The target is the catalytic domain of a resolvase/invertase-type recombinase from Bacillales. Its binding site combines a hydrophobic helical face with a neighbouring polar patch rich in arginine.

Target sequence: MGKQHKAAIYIRANTGCALKKQEEQIQRFIASKELSVFDVYSDSGYSGNDFKRPEIRRLFADMKEGKFQYIVVWRLDRLSRSCRDILTLIDNELEPRKIKLLISSCDIESSTPEGRMFVALQGIFAEYEQGITGS

Starting minibinder, 81 residues: GLSPAERRRLRIKAEIRTPRKVIKNLRAQIKSVKEEQANPEDEADAKPSIGGNLTQEQLDEFLAMVEKEFNARIAELQALL

Predicted complex (target, then binder):
Amino acid sequence: MGKQHKAAIYIRANTGCALKKQEEQIQRFIASKELSVFDVYSDSGYSGNDFKRPEIRRLFADMKEGKFQYIVVWRLDRLSRSCRDILTLIDNELEPRKIKLLISSCDIESSTPEGRMFVALQGIFAEYEQGITGS
Amino acid sequence: GLSPAERRRLRIKAEIRTPRKVIKNLRAQIKSVKEEQANPEDEADAKPSIGGNLTQEQLDEFLAMVEKEFNARIAELQALL
């Protein structure tokens, strides 16, 4: 019997139009990867500063029950605005469960050396930007 | 299959490609962020995404610094081929 890999789609934006656009782009990406969609988790109008959004929390509950093997987002900042929180999630929740985070806009998998370098560099870039803009 | 020498060469080539691909992907992500600023009503975050507050010159300066650090490593790897 063939092995089937299930993907959770997570999207976050302020308007239904933007959410639909993200989902359509991710669905095309998943089709190219021979993955099937388990469910779509959509947070409308929520900030990405923490994980206290209703649909991301539902995604995490389903993840802990082993319902999918991939999490797919358009861009990392849809999942979280904190690179530290993303790295913590990868190391403490995803890697132990053999779950892979895919970034569809740039075809990156978080568990590869390339993906880890990409996430880390974004954190350095955020600190650089904050330092020169005074945030 | 591949000989041990051929596997080593392929690994070194992959290590050279990794920093180049990461920089390319960061440039693409920042372009995407700036394009989204044309439709601010679509964004739920109060603050711009990473890179949204930088001018193109500031972005290019950051990436040049990163490329400079990676170029020394890339040159070392190329010498092993």

The binder's first and third helices lie against the target helix bearing Met117, Phe118, Leu121, Phe125 and Tyr128. Its short second helix and flanking loops meet target Arg12, Asn14, Arg78, Arg81 and Glu129. All structures and binding effects here are computed, not measured. Each candidate makes one change to the parent sequence, meaning the best design up to that point.

## Asp42→Asn

Binder Asp42, in the loop after the first helix, pairs its backbone with target Asn14, hydrogen-bonds to Thr15 and rests against Ala18. The Asn variant is predicted to associate far less readily than the parent sequence and is dropped. No reliable bound structure emerges, so contacts cannot explain why such a modest change costs so much.

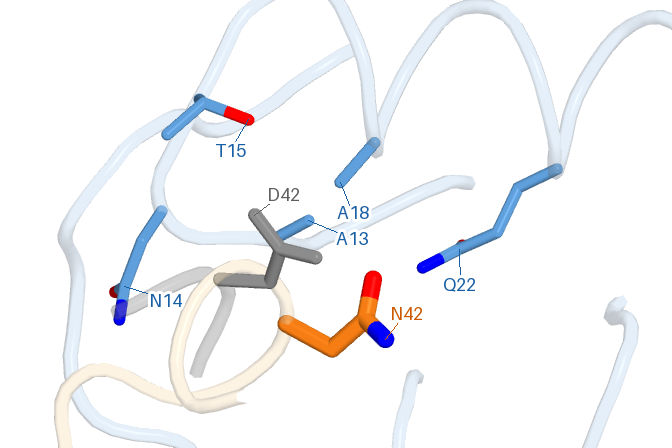
Asp42→Asn near target Asn14, Thr15 and Ala18, with the old side chain gray, the new one orange and target residues blue. Dashes in these pictures mark polar contacts in a single prediction; the text follows the consensus of the predictions, so the two can differ.

## Leu54→Tyr

In the loop before the third helix, binder Leu54 sits among target Phe125, Tyr128, Glu129 and Ile132. The Tyr variant performs far worse than the parent sequence in the prediction, so leucine stays. The binder cannot be placed with confidence; possibly the larger ring and its hydroxyl do not fit this mostly nonpolar niche.

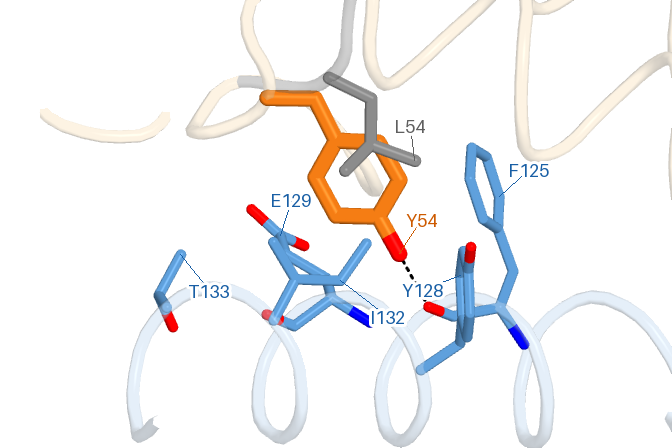
Leu54→Tyr among target Phe125, Tyr128, Glu129 and Ile132.

## Ile50→Val

Earlier in the same loop, binder Ile50 contacts target Phe125 and Ala126. Introducing valine leaves predicted affinity about the same, and the parent sequence stands. Valine reaches both residues too, suggesting that isoleucine's extra carbon adds little.

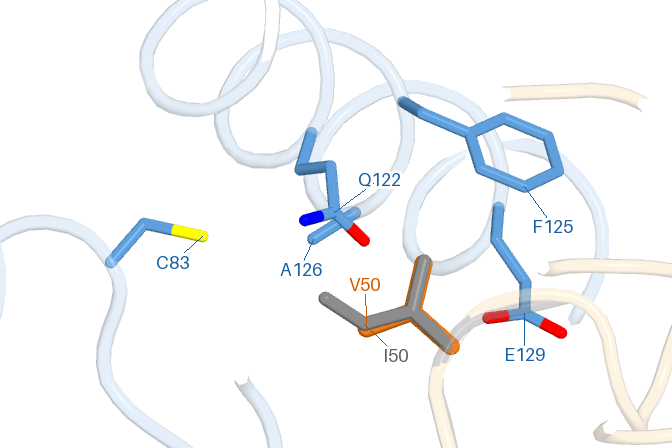
Ile50→Val beside target Gln122, Phe125 and Ala126.

## Asn25→Ala

Asn25, on the binder's first helix, lies against target Cys106, Ile108 and Phe118. With alanine here, the binder's hold is expected to tighten greatly, and this candidate becomes the parent sequence.

Ala25 keeps the same partners and binder Ala28 now reaches target Cys106, although binder Val22 and Leu54 lose touch with target Phe118 and Phe125, respectively. The likely benefit is that a polar amide no longer has to shed water to sit on a hydrophobic surface. Alanine also favors a helix and may let this one settle closer.

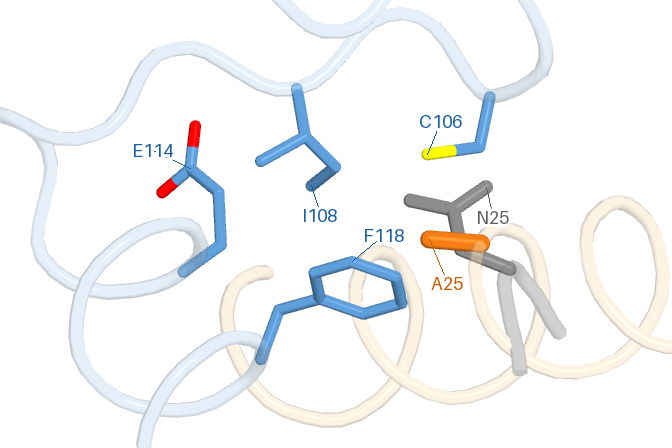
Asn25→Ala facing target Cys106, Ile108 and Phe118.

## Glu36→Ser

Near the end of the first helix, binder Glu36 forms a salt bridge with target Arg75. Carrying serine, the binder is predicted to bind much as before, and the change is not kept. Ser36 hydrogen-bonds to the same arginine, while binder Glu43 picks up a salt bridge to it. Together these may make up for the lost pairing.

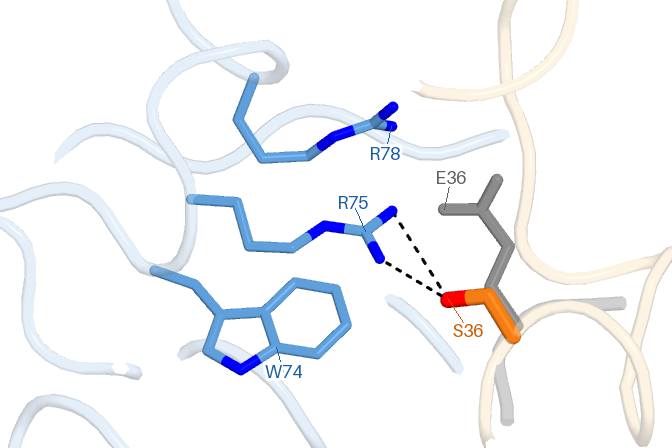
Glu36→Ser near target Trp74, Arg75 and Arg78.

## Lys21→Thr

Binder Lys21, on the first helix, lies along target Glu114 and pairs with its charge. Relative to the parent sequence, threonine makes the modelled interaction neither stronger nor weaker, so lysine remains. Thr21 still touches Glu114 but cannot form the salt bridge, which suggests that this charge pair contributes little.

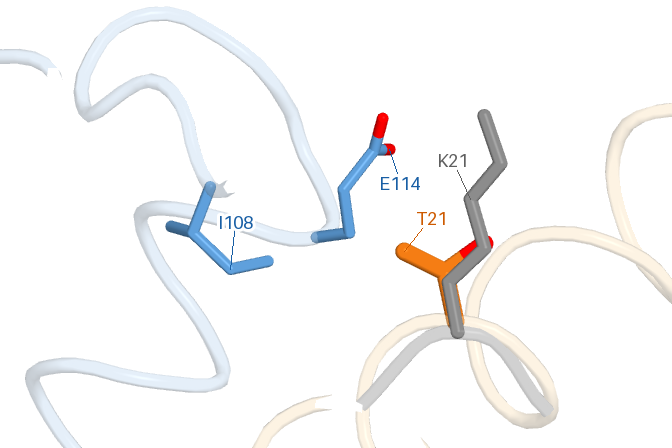
Lys21→Thr beside target Ile108 and Glu114.

## Val22→Leu

The next binder residue, Val22, rests on target Glu114 and Met117. The Leu variant is predicted to associate less readily than the parent sequence and is set aside. Leucine adds a contact with target Phe118, but binder Thr18, Gln29 and Phe70 lose theirs with target Pro113, Phe118 and Met117, respectively. The longer side chain probably acts as a wedge, disturbing the packing around it.

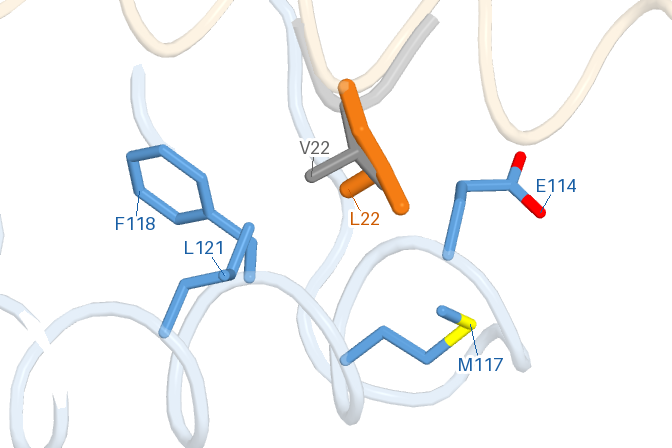
Val22→Leu against target Glu114, Met117, Phe118 and Leu121.

## Gly51→Arg

Binder Gly51 is one of a run of loop residues whose backbones hydrogen-bond to target Glu129. The Arg variant is computed to perform worse than the parent sequence, so glycine stays.

Arg51 forms a salt bridge with Glu129, but the backbone bonds from binder positions 51 and 52 disappear, and binder Leu54 trades target Ile132 for Phe125. Glycine likely permits a loop shape that cradles the carboxylate better than a flexible charged side chain can.

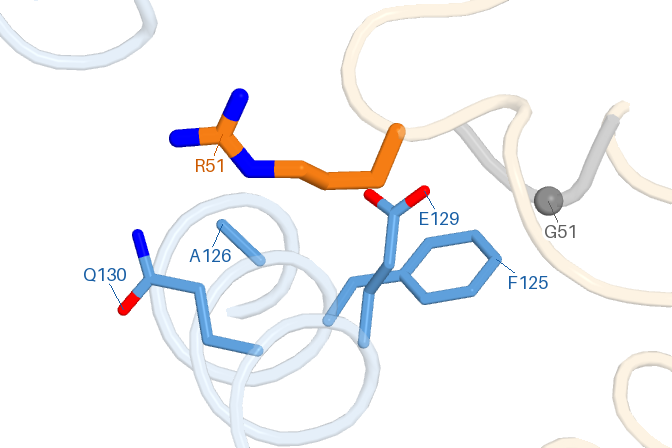
Gly51→Arg near target Phe125 and Glu129, with the old binder overlaid on the new pose.

## Ile50→Phe

This change puts an aromatic ring where binder Ile50 meets target Phe125 and Ala126. Introducing it leaves predicted affinity essentially unchanged, and isoleucine is retained. Phe50 lies instead against target Leu76, Asp77, Cys83, Ile86 and Gln122, while binder Pro48 and Ser49 lose hydrogen bonds to target Arg81 and Arg75. The gains and losses may simply cancel.

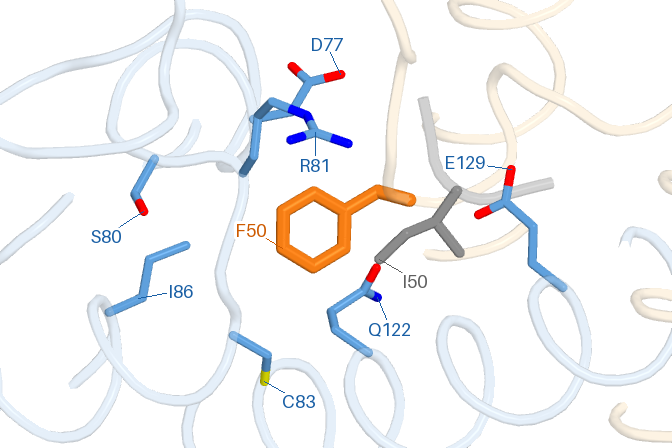
Ile50→Phe among target Asp77, Cys83, Ile86 and Gln122.

## Pro19→Leu

Pro19 sits in the binder's first helix and makes no lasting contact with the target. With leucine in its place, the binder's hold is expected to tighten, and the change joins Ala25 in the parent sequence.

Leu19 reaches target Met117, extending the hydrophobic interface, and restores the backbone NH that proline lacks. Either could help. Farther away, binder Asp45 gives up target Arg12 for Ala13 and Asn14, and binder Ser49 gains a hydrogen bond to target Arg78.

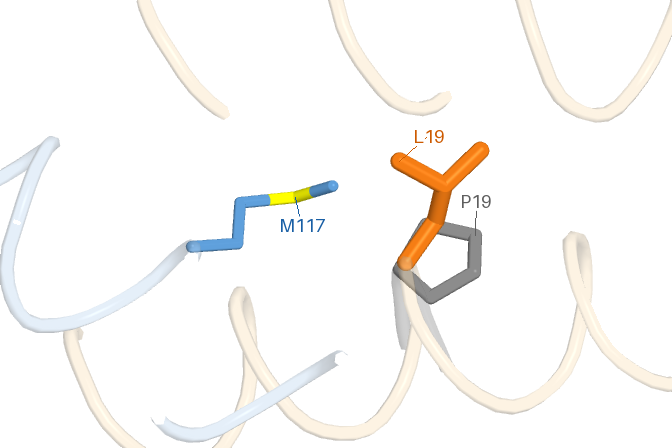
Pro19→Leu beside target Met117.

## Pro48→Asp

In the second helix, binder Pro48 makes a backbone hydrogen bond to target Arg81. Carrying aspartate, the binder is predicted to bind more readily, and this candidate becomes the parent sequence.

Asp48 forms a salt bridge with target Arg12, and its backbone bonds to both Arg78 and Arg81. A carboxylate plausibly suits this positive patch, particularly as Arg12 is no longer paired with binder Asp45.

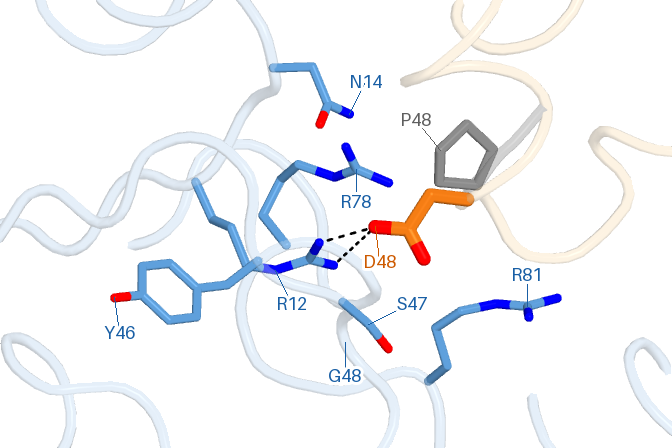
Pro48→Asp near target Arg12, Asn14, Arg78 and Arg81.

## Ile50→Phe alongside Leu19 and Asp48

Binder Ile50 now touches target Asp77, Arg81, Phe125 and Ala126, with a backbone hydrogen bond to Asp77. Relative to this parent sequence, phenylalanine makes the computed interaction neither stronger nor weaker and is not adopted. The ring exchanges target Ala126 for Ile86 and Gln122, and the backbone bond survives. This position seems to accept hydrophobic side chains of quite different sizes.

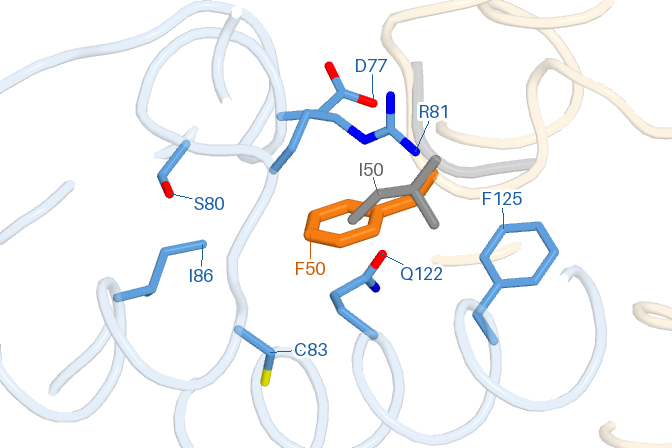
Ile50→Phe beside target Asp77, Arg81, Ile86, Gln122 and Phe125.

## Leu59→Met

On the third helix, binder Leu59 leans on target Phe125. The Met variant performs on par with the parent sequence in the prediction, and leucine stays. Methionine only grazes the ring, but binder Leu54 now touches it and binder Phe62 reaches target Leu121, so neighbours may compensate.

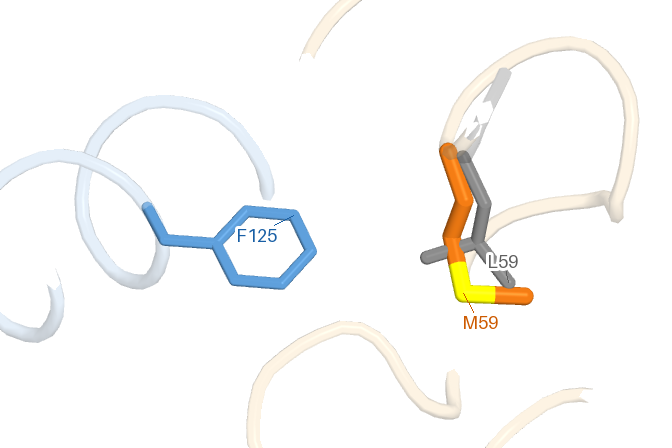
Leu59→Met next to target Phe125.

## Glu61→Asp

Binder Glu61, also on the third helix, makes only glancing contact with target Tyr128. Introducing aspartate leaves predicted affinity about where it is, and the change is not carried forward. Asp61 is just as peripheral and has the same charge, which probably explains the indifference.

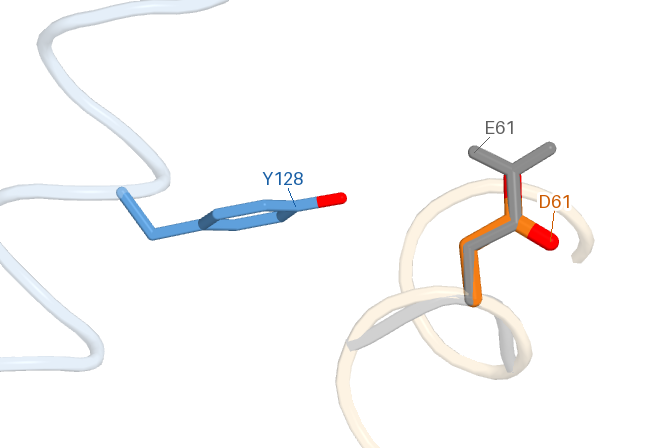
Glu61→Asp near target Tyr128.

## Asp42→Ala

In the current parent sequence, the binder's loop residue Asp42 forms a salt bridge with the target's Lys21. With alanine here, the binder's hold is expected to stay about the same, and aspartate is kept.

Ala42 has no persistent target contact, while binder Asp48 gains a salt bridge to target Arg78. The charge at position 42 thus looks dispensable here. Asparagine's large penalty arises in a different parent sequence with different loop contacts, so the two results cannot be compared directly.

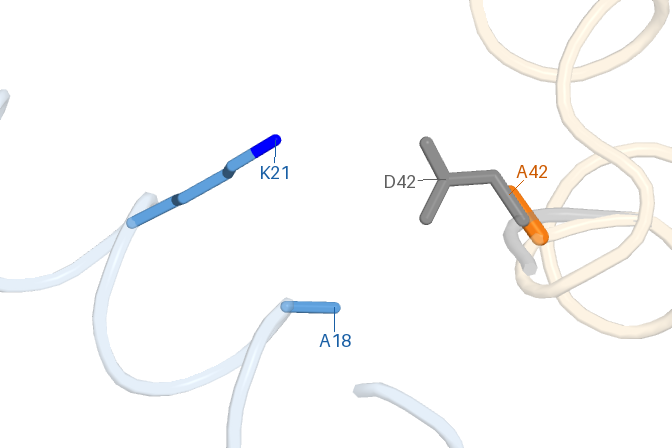
Asp42→Ala near target Ala18 and Lys21.

## Glu36→Pro

Binder Glu36 now rests against target Trp74 as well as pairing with Arg75. The Pro variant is predicted to associate less readily than the parent sequence and is dropped. Proline keeps neither contact, and binder Ser32 also loses Trp74. Unlike serine, it offers Arg75 no side-chain hydrogen bond, and it may distort the end of the helix.

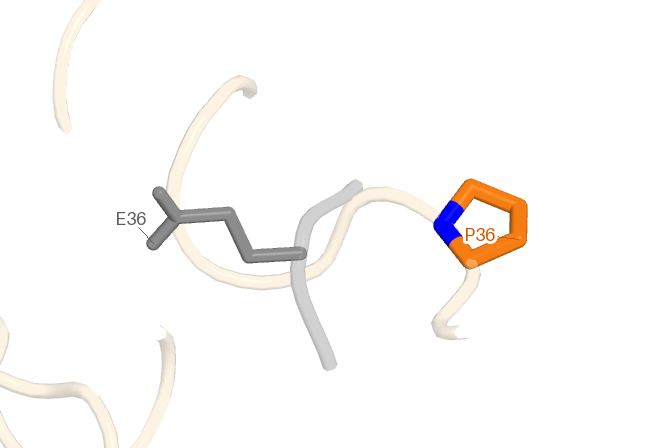
Glu36→Pro with the old binder overlaid on the new pose and no target residue near enough to show.

## Phe62→Tyr

From the third helix, binder Phe62 nestles against target Ile124, Phe125 and Tyr128. The Tyr variant is computed to perform on par with the parent sequence, which stands. Tyr62 loses Ile124 but keeps both aromatic partners, suggesting that the ring does the work and the hydroxyl is tolerated.

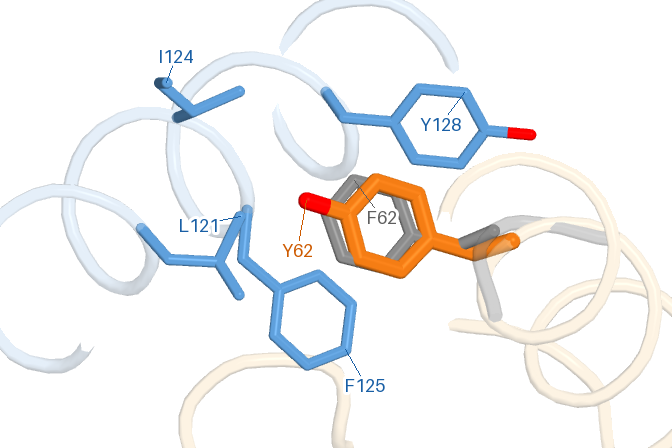
Phe62→Tyr among target Leu121, Ile124, Phe125 and Tyr128.

## Leu19→Phe

Binder Leu19 contacts target Met117 from the first helix. With phenylalanine there, the binder is predicted to bind as before, so leucine remains. The ring meets the same methionine, and its added bulk apparently finds nothing more to cover.

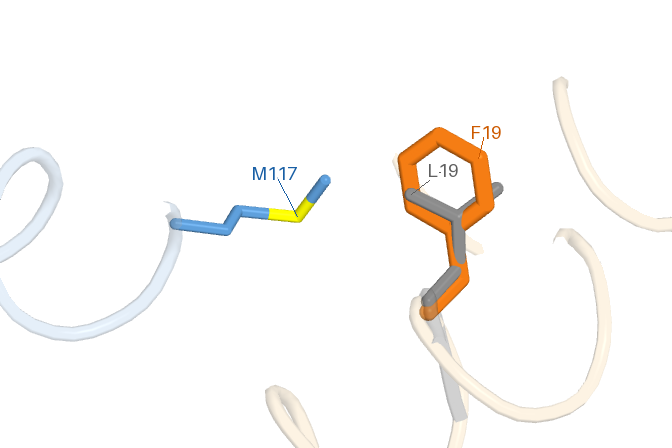
Leu19→Phe beside target Met117.

## Ala44→Gly

In the second helix, binder Ala44 touches target Asn14. Relative to the parent sequence, glycine makes the modelled interaction neither stronger nor weaker, and alanine stays. Gly44 only brushes Asn14, so the methyl contact appears to be minor.

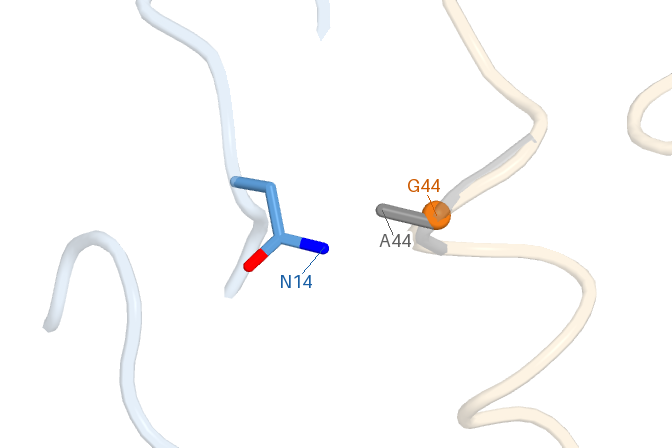
Ala44→Gly next to target Asn14.

## The resulting design

The best design combines Pro19→Leu, Asn25→Ala and Pro48→Asp, and is predicted to bind far better than the start, with a confidently modelled interface.

Final sequence: GLSPAERRRLRIKAEIRTLRKVIKALRAQIKSVKEEQANPEDEADAKDSIGGNLTQEQLDEFLAMVEKEFNARIAELQALL

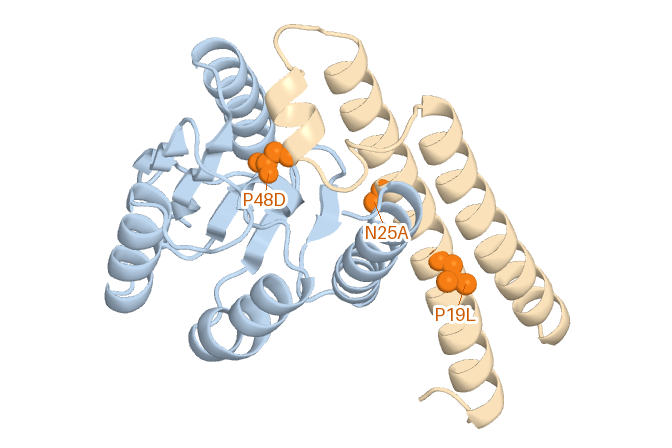
The whole complex, with the target pale blue, the binder pale orange and the changed side chains Leu19, Ala25 and Asp48 as orange spheres.

## What this target wants

The predictions favor a closely fitted, largely nonpolar face on the binder's first helix. That means a small alanine at 25 against target Cys106, Ile108 and Phe118, valine rather than leucine at 22, and leucine or phenylalanine at 19 against target Met117. Around target Phe125 and Tyr128 there is more latitude: binder position 50 accepts valine, isoleucine or phenylalanine, 59 accepts leucine or methionine, and 62 accepts phenylalanine or tyrosine.

On the polar side, they favor aspartate at binder position 48 for target Arg12, a side chain at 36 that can bond to target Arg75, and glycine at 51 so that the loop backbone can hold target Glu129. Binder positions 21, 44 and 61 tolerate the changes tried, while 42 gives mixed results and deserves caution.

The changes to avoid are extra bulk at binder positions 22 and 54, arginine at 51, and proline at the helical positions 19, 36 and 48. An added contact or salt bridge is not enough to improve predicted binding if it costs the packing and backbone hydrogen bonds around it.